# Effects of interface replacements in a minibinder against biotin-independent malonate decarboxylase subunit gamma

Target, biotin-independent malonate decarboxylase subunit gamma: MSLPLRSLLDALFPRGHDVAVEDSVLTGTASTDDGEVTVIGTADKLEVGVDHALALAETVLASTAAHPHRPIVMLVDTAGQRLARRDELLGINGCFAHLAQTLDLARRRGARLVTLGYGESVSGGCG

Starting minibinder: MERTVYADTLEDALEILAEFFRAALRGEMPPEFNSDWYNLALIEREDEDGGIYYEIVIADNPARN

The two are predicted to dock like this:
């Protein structure tokens, strides 16, 4: 069971989006009634590694430097419970800590943040 | 603060999700939410009979220094 990424992007950003997927990492921008937003994320049920986390953090830092008030949207191909569970983040070593710190810096500089999990069901140990 | 909403179809779930998503980006969430960082989730679930339904979860992150 999977949720189509294209349908999600179309629903969130009906004014347009320019989001590229490379190595299951999402980066790009989208248009809203209030201006552009930066979009980052993961796809394809990606098990996030060091290089993926660093690429996401680089995009956040670049967005903060160029557009400190631009909102940042992170689309994660997992259930939202994983995004709220600190224990799962610790399993990726310090790279998620770095990403989390770069997101917090963006927030402190004036960006509104939305993290959105769109992955498979959380109840499913039974697959 | 956390709120959960259910929908019977993906189309309805995406409409509900998009409304909260836009409100979060604009800082126009209902008054019980007061944050500059929101966590949203769209979860596909399966009932006992194999029917598919959708769960939308909205949570704020507590204020940070």
């Amino acid at each position: 069971m999977s949720l189509p990424l294209r349908s999600l992007l179309d629903a969130l950003f009906p004014r347009g989006h320019d989001v590229a997927v490379e190595d299951s990492v999402l980066t790009g921008t989208a248009s809203t009634d209030d201006g552009e937003v930066t979009v980052i994320g993961t796809a394809d049920k990606l098990e996030v590694g060091v290089d993926h986390a660093l690429a996401l953090a680089e995009t956040v830092l670049a967005s903060t430097a160029a557009h400190p008030h631009r909102p940042i949207v992170m689309l994660v191909d997992t259930a939202g419970q994983r995004l709220a569970r600190r224990d799962e983040l610790l399993g990726i070593n310090g790279c998620f800590a770095h990403l989390a710190q770069t997101l917090d810096l963006a927030r402190r500089r004036g960006a509104r943040l939305v993290t959105l999990g769109y992955g498979e069901s959380v109840s499913g140990g039974c697959g | 603060m956390e709120r959960t909403v259910y929908a019977d179809t993906l189309e309805d779930a995406l409409e509900i999700l998009a409304e909260f998503f836009r409100a979060a980006l604009r800082g126009e969430m209902p008054p019980e939410f007061n944050s500059d960082w929101y966590n949203l989730a769209l979860i596909e679930r399966e009932d006992e009979d194999g029917g598919i339904y959708y769960e939308i979860v909205i949570a704020d992150n507590p204020a940070r220094n």

The structures here are models, and every reported effect on binding comes from a computed interface score, not from an experiment.

## L17→K and D36→S

The first mutant, with L17→K in helix 1 and D36→S in the loop before strand 2, ranks far lower than the starting design, which remains the best design so far. In that design, binder L17 rests against target L116, while D36 forms a salt bridge with target R107 and a backbone hydrogen bond with L113. The mutant's modelled pose is too uncertain to place either new residue. A likely reason is that lysine brings a charge to a greasy contact while serine gives up the charge facing R107, though the two effects cannot be separated.

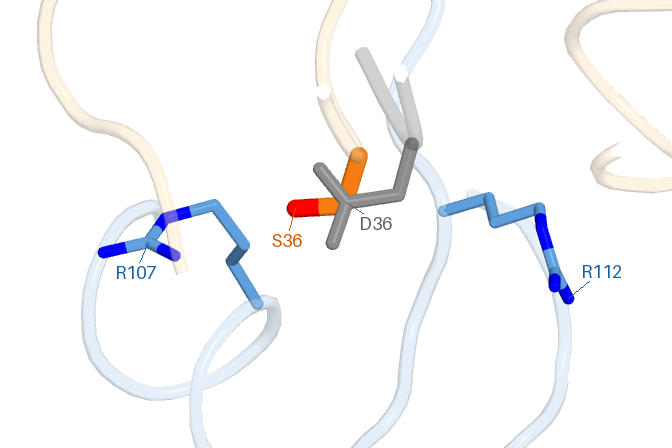
Close-up of D36→S, with the old side chain in gray, the new one in orange and target residues R107 and R112 in blue. The close-ups each come from a single predicted structure, whose polar contacts are dashed; the discussion ignores those that don't recur across predictions.

## F21→Y and L42→F

This mutant combines F21→Y in helix 1 with L42→F in strand 2, and it is inferior by the score. F21 of the binder fills a greasy pocket formed by target L12, F13, V73 and V114. Y21 gains a hydrogen bond to the backbone of L12 but keeps only L12 and F13 as packing partners. F42 holds the same contacts as L42: packing on target L3 and backbone pairing with G117. The tyrosine's polar hydroxyl may suit the pocket poorly, but L42→F could also contribute. The starting design stays in place.

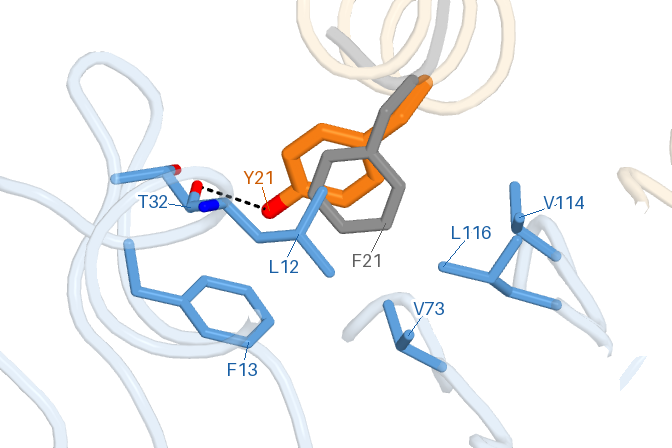
Close-up of F21→Y with target residues L12, F13, T32, V73, V114 and L116.

## L25→F, I43→S and Y54→H

With L25→F in helix 1, I43→S in strand 2 and Y54→H in strand 3, the mutant ranks level with the best design so far and does not replace it. L25 touches target P71 and V114; F25 keeps both and adds V37 and V73. I43 and Y54 only graze target V122 and L3, and their replacements make no lasting contact. The larger aromatic ring probably finds greasy company, while a salt bridge from binder R26 to target D33 disappears.

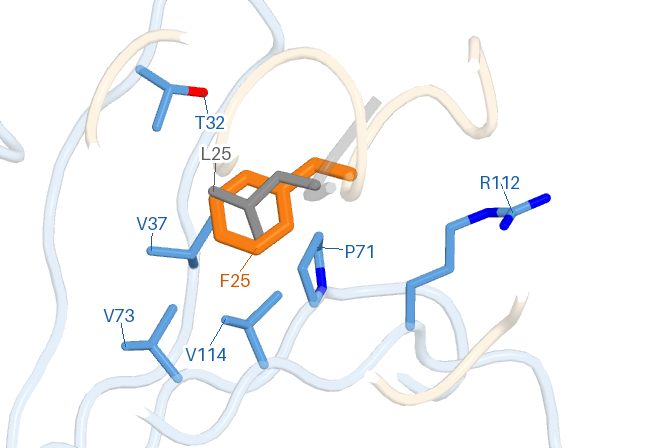
Close-up of L25→F with target residues T32, V37, P71, V73, R112 and V114.

## F21→Y, A41→E and L42→Y

Here F21→Y returns, joined by A41→E and L42→Y in strand 2, and the mutant ranks far worse. Y21 again hydrogen-bonds to the backbone of target L12, this time losing only V114 from its packing. Y42 keeps the backbone pairing with G117 but swaps target L3 for Y118. E41 packs on G117 and lies close to target E120. Repulsion between these two negative charges is a plausible cost, although no mutant isolates it. The starting design is retained.

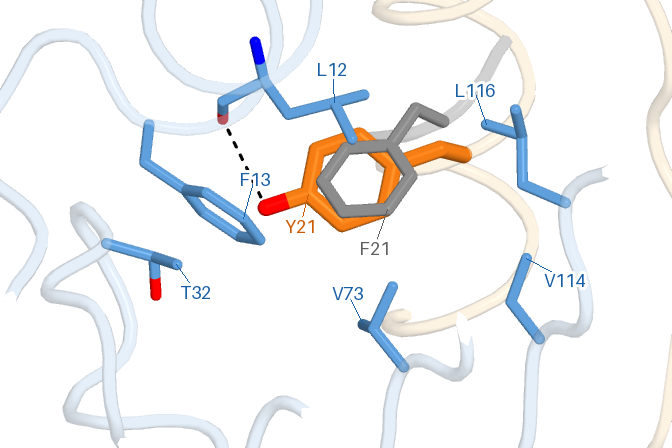
Close-up of F21→Y, from the mutant that also carries A41→E and L42→Y, with target residues L12, F13, T32, V73, V114 and L116.

## L17→D, F21→N and R64→I

This mutant places L17→D and F21→N in helix 1 and R64→I in the C-terminal loop. By the score it is far inferior, so nothing is carried forward. L17 and F21 supply greasy contacts to target L116 and to the L12, F13, V73 and V114 pocket, whereas R64 merely brushes R107. None of the three new residues can be placed with confidence. Putting a charged and a polar side chain against greasy target residues probably weakens the helix's hold.

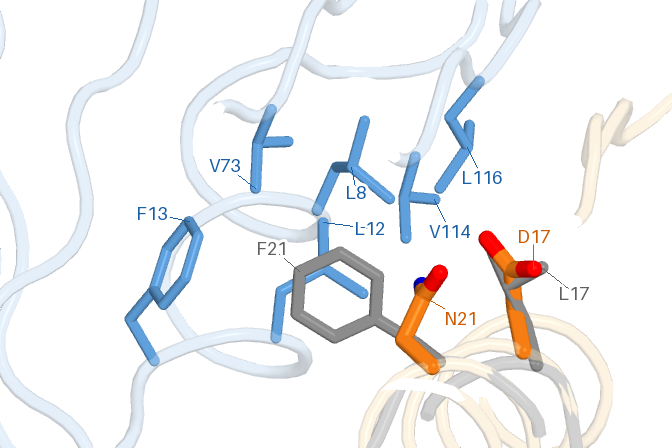
Close-up of F21→N and L17→D, with the mutant laid onto the earlier pose and target residues L8, L12, F13, V73, V114 and L116.

## Y38→W, L40→G and E44→D

Three strand 2 replacements, Y38→W, L40→G and E44→D, give a mutant that ranks far lower than the best design so far. W38 keeps the backbone hydrogen bonds with target L113 and T115 and adds packing on V114. D44 keeps M1 and gains S121, along with backbone bonds to E120 and V122. G40 retains its backbone pairing with T115 and G117 but no longer packs on V114 and L116. Since glycine has no side chain, that lost greasy contact is the likeliest cost. The starting design stands.

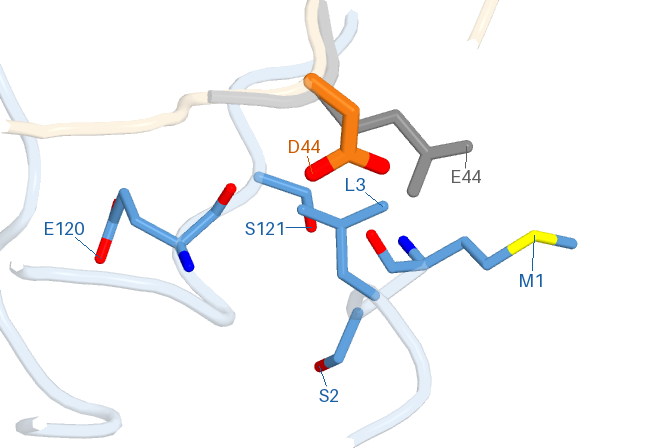
Close-up of E44→D with target residues M1, S2, L3, E120 and S121.

## A24→L, D36→L and L40→F

The mutant with A24→L in helix 1, D36→L in the loop and L40→F in strand 2 ranks far worse and is set aside. L24 gains packing on target V114. L36 still packs on R107 but loses both the salt bridge and the backbone bond with L113. F40 keeps every contact of L40, so the contact list does not show it doing harm. Three bulkier side chains at once may crowd the interface, but which one matters is unresolved.

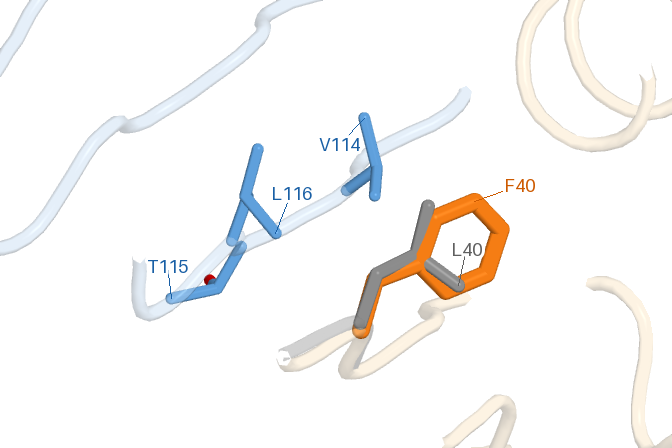
Close-up of L40→F with target residues V114, T115 and L116.

## L17→W and W37→F

L17→W in helix 1 and W37→F in strand 2 together make a mutant far inferior by the score. W17 reaches target L8 and L12 as well as L116. W37 packs on L103, R107 and L113 and hydrogen-bonds to T115; F37 keeps no lasting contact. Nearby, binder D36 and Y38 lose their backbone bonds with L113. The much larger W17 may push the strand out of register with the target, though this pair cannot prove it. The starting design remains the reference.

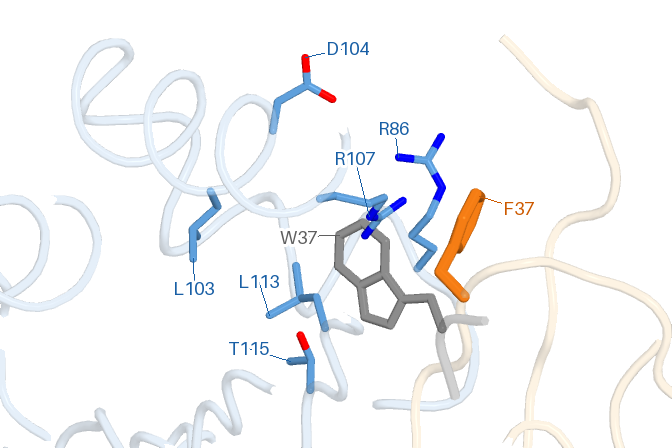
Close-up of W37→F with target residues R86, L103, D104, R107, L113 and T115.

## R26→W and D36→L

With R26→W in helix 1 and D36→L in the loop, the mutant ranks about the same as the best design so far, which is kept. R26 forms salt bridges with target D33 and D34. W26 replaces them with a hydrogen bond to T32 and packing on D34, G35, V37 and P71. L36 loses the salt bridge to R107, yet packs on R107 and R112 and keeps the backbone bond with L113. Greasy contact seems to make up for lost charge pairing.

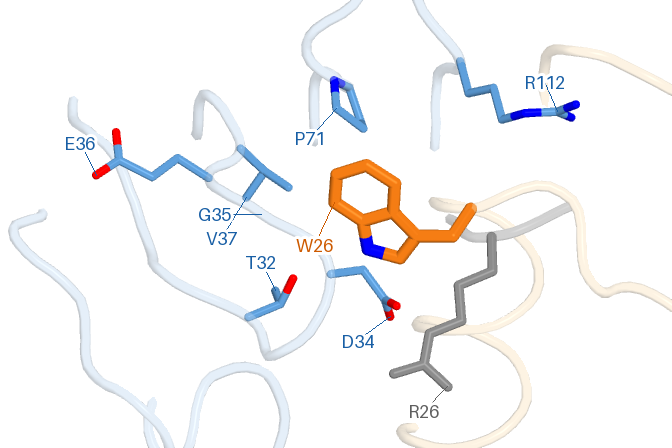
Close-up of R26→W with target residues T32, D34, G35, E36, V37, P71 and R112.

## W37→A and N61→V

W37→A in strand 2 and N61→V in the C-terminal loop produce a mutant that ranks higher, and both replacements are carried forward. A37 gives up target L103 and the hydrogen bond to T115 but still packs on R107 and L113. N61 has no lasting contact; in the mutant, the backbones of V61 and neighboring P62 both hydrogen-bond to R107. Binder E44 also gains a hydrogen bond to the backbone of M1. These polar contacts may outweigh the lost bulk, but the credit belongs to the pair.

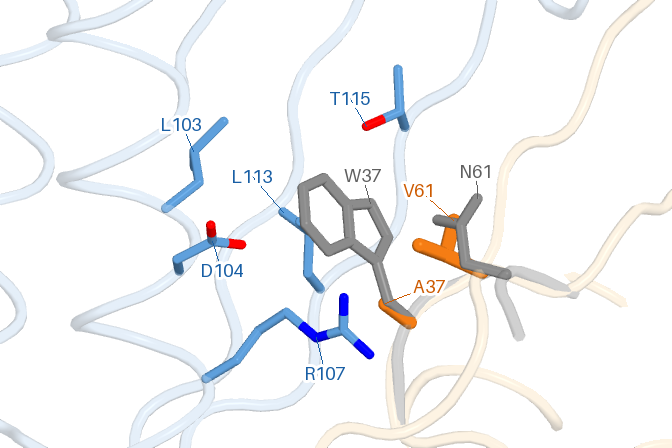
Close-up of W37→A and N61→V with target residues L103, D104, R107, L113 and T115.

## L14→F, D36→F and Y38→M

Built on the new best design, this mutant carries L14→F in helix 1, D36→F in the loop and Y38→M in strand 2. It ranks far lower, and its binder settles in a shifted pose. F14 trades target L3 for S7 and L8 while keeping A11. F36 loses the salt bridge with R107 and packs on F96 and L103. M38 loses the backbone bonds with L113 and T115. Removing the negative charge opposite R107 may contribute, but the shift blurs any single cause. The best design so far is unchanged.

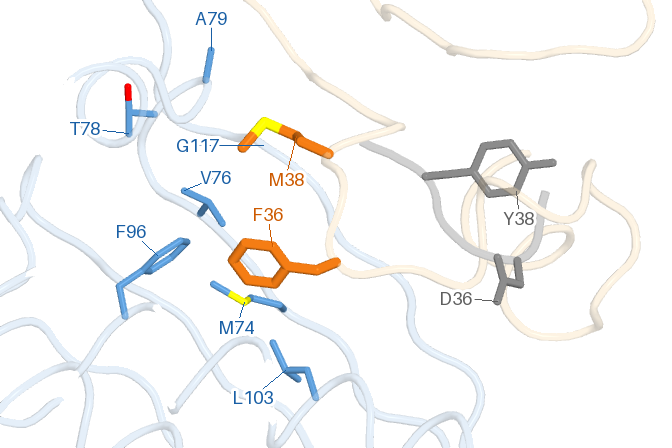
Close-up of Y38→M and D36→F, with the old binder laid onto the new pose and target residues M74, V76, T78, A79, F96, L103 and G117.

## G27→Y and R45→M

G27→Y, just after helix 1, and R45→M in strand 2 give a mutant that ranks far worse and is not kept. G27 only grazes target R112, whereas Y27 packs on it and forms a hydrogen bond. M45 keeps the packing of R45 on V122. Elsewhere, binder L40 loses V114 and L14 moves from L3 to L8. The direct contacts do not explain so large a drop; a bulky side chain in place of glycine may disturb the loop.

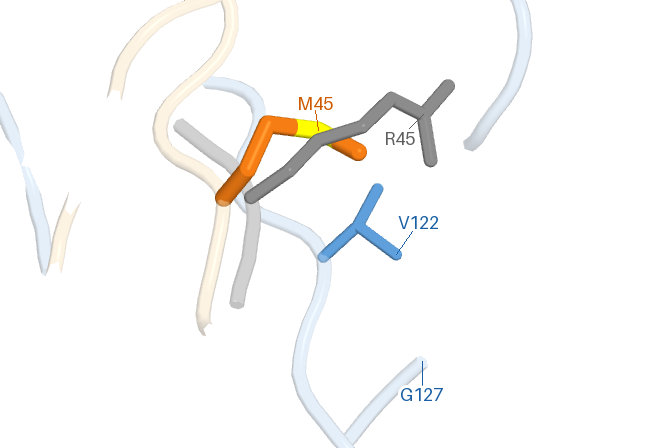
Close-up of R45→M with target residues V122 and G127.

## L42→V, I43→K and E44→M

Three neighbors in strand 2 change together, L42→V, I43→K and E44→M, and the mutant is inferior by the score. V42 keeps the backbone pairing with target G117 and adds packing on L3 and Y118. K43 loses V122 and only skims E120. M44 still packs on M1 but gives up its hydrogen bonds to M1, E120, S121 and V122. A charged lysine in place of greasy isoleucine is one plausible cost among several. The best design so far holds.

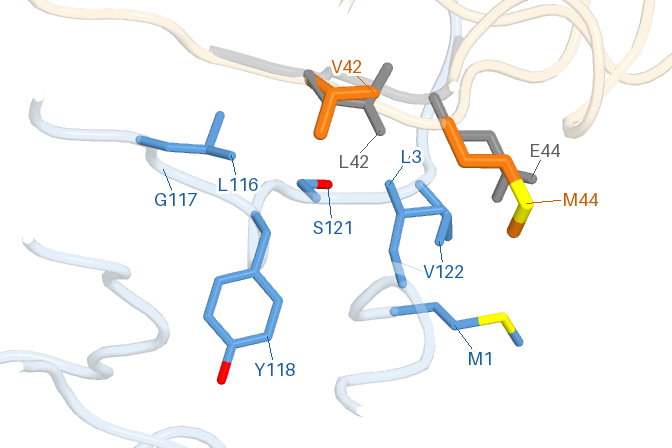
Close-up of E44→M and L42→V with target residues M1, L3, L116, G117, Y118, S121 and V122.

## L40→I, L42→Q and I43→A

This mutant, again within strand 2, has L40→I, L42→Q and I43→A, and it ranks lower. I40 keeps target L116 and both backbone partners, T115 and G117, but loses V114. Q42 gains packing on L3 and keeps its pairing with G117. A43 keeps E120 and loses V122, while the unchanged E44 loses S121. The strand offers less greasy surface overall, which may explain the drop, though no single replacement can be blamed. None is carried forward.

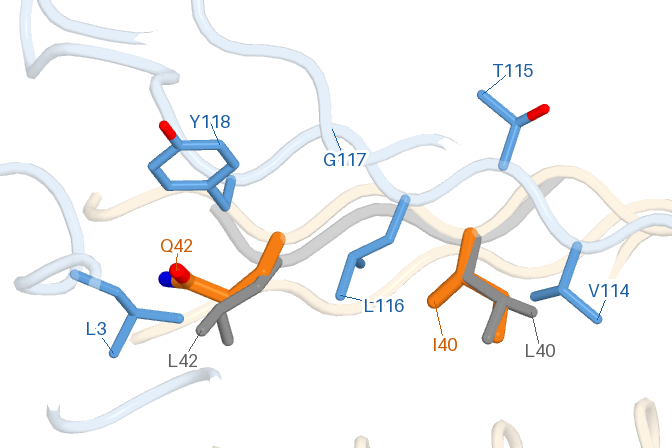
Close-up of L40→I and L42→Q with target residues L3, V114, T115, L116, G117 and Y118.

## I43→M and E44→D

I43→M and E44→D, side by side in strand 2, leave the mutant level with the best design so far, which is retained. M43 loses target V122 and just grazes E120. D44 keeps its packing on M1 and the hydrogen bond to that residue's backbone, but loses S121 and the backbone bonds with E120 and V122. The contacts alone would suggest a penalty. Both replacements preserve side-chain character, greasy for greasy and acid for acid, which may limit the loss.

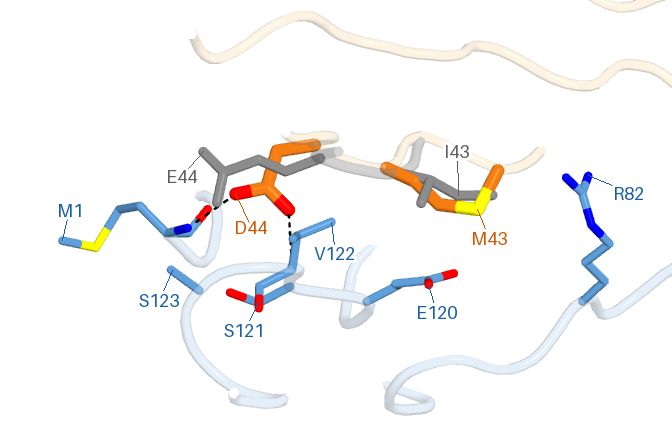
Close-up of E44→D and I43→M with target residues M1, R82, E120, S121, V122 and S123.

## D12→E, R26→S and R64→P

With D12→E and R26→S in helix 1 and R64→P in the C-terminal loop, the mutant is superior by the score, and all three replacements are carried forward. Residue 12 has no lasting target contact before or after. S26 gives up salt bridges with target D33 and D34 and merely brushes D34 and R112. P64 loses a salt bridge with D104 but packs on D104, R107 and R108. Removing a positive charge near the two target arginines may help, although the three effects are not separated.

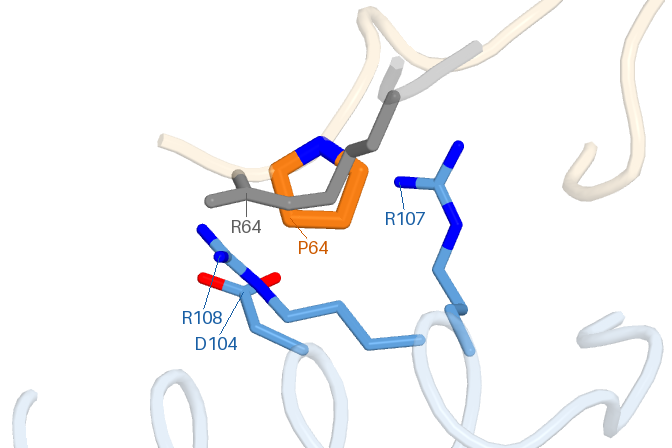
Close-up of R64→P, with the old binder laid onto the new pose and target residues D104, R107 and R108.

## S26→H, E46→Y and A63→L

Starting from that new best design, S26→H in helix 1, E46→Y in strand 2 and A63→L in the C-terminal loop yield a mutant that ranks about the same. H26 hydrogen-bonds to target T32 and packs on D34. Y46 moves from S123 to V122, and L63 brushes R107 just as A63 does. Meanwhile V61 loses its backbone bond to R107, and P64 loses D104 and R107. Gains near the helix may offset losses in the loop. The best design so far stays.

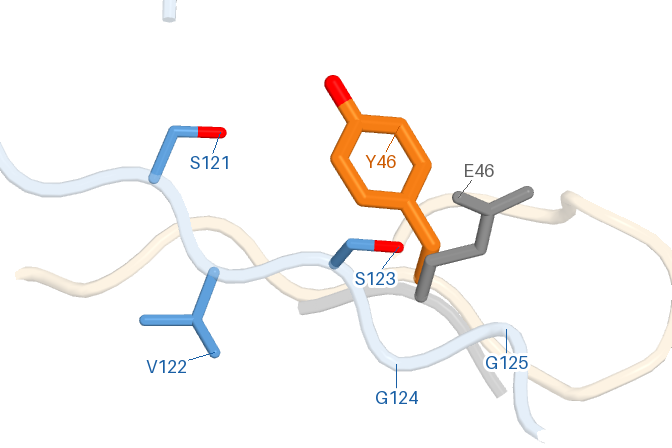
Close-up of E46→Y with target residues S121, V122, S123, G124 and G125.

## L14→M and L42→A

L14→M in helix 1 and L42→A in strand 2 give a mutant that ranks worse, so neither is kept. M14 holds target L3 and adds M1. A42 still packs on M1, but its backbone bond moves from G117 to M1. Next to it, binder I43 loses E120, and E44 loses its packing on M1. Alanine's smaller greasy side chain may anchor this stretch less well, though L14→M is not ruled out.

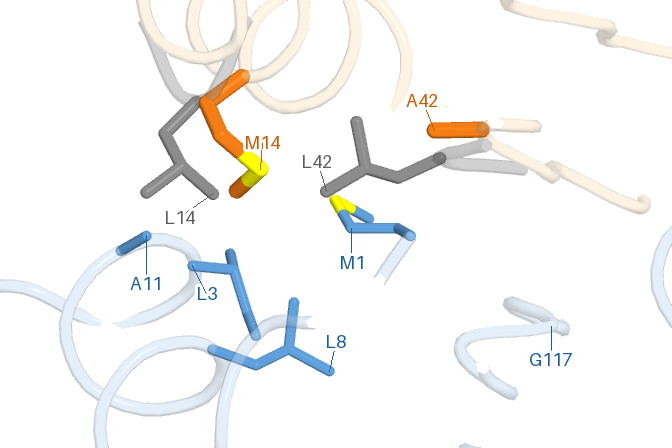
Close-up of L42→A and L14→M with target residues M1, L3, L8, A11 and G117.

## The final design

The best design overall is the mutant that introduced D12→E, R26→S and R64→P on top of W37→A and N61→V. It ranks far higher than the starting design, and its predicted interface is confident.

Final minibinder: MERTVYADTLEEALEILAEFFRAALSGEMPPEFNSDAYNLALIEREDEDGGIYYEIVIADVPAPN

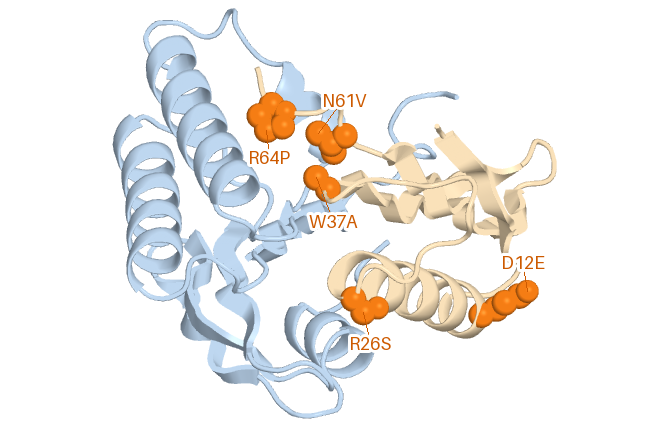
The whole final complex, with the target in pale blue, the binder in pale orange and the side chains that differ from the start as orange spheres.

## What this target wants from a binder

The predictions favor a greasy helix face. Binder L17 meets target L116, and lysine, aspartate and tryptophan there all appear in far lower-ranking mutants. F21 fills the L12, F13, V73 and V114 pocket; tyrosine and asparagine there coincide with losses. L25 seems to have room for phenylalanine. L14 is best left as leucine, on evidence that always includes other replacements.

Strand 2 calls for backbone pairing with target L113, T115 and G117, plus leucines at 40 and 42. Every replacement tried at these two positions sits in a lower-ranking mutant, even where the pairing survives. At 43, serine and methionine appear in level mutants, lysine and alanine in lower ones. Glutamate at 44 is a sound default; aspartate gives mixed results.

Near R107, the predictions favor an acid at 36, although leucine appears once without loss. They also favor alanine at 37, valine at 61 and proline at 64, each credited only with its companions. Position 26 is tolerant: its salt bridges appear dispensable.

What to avoid is charge or strong polarity against the greasy patch, a negative charge beside target E120, and added bulk at 17 or 27, with the caution that none of these was tested alone.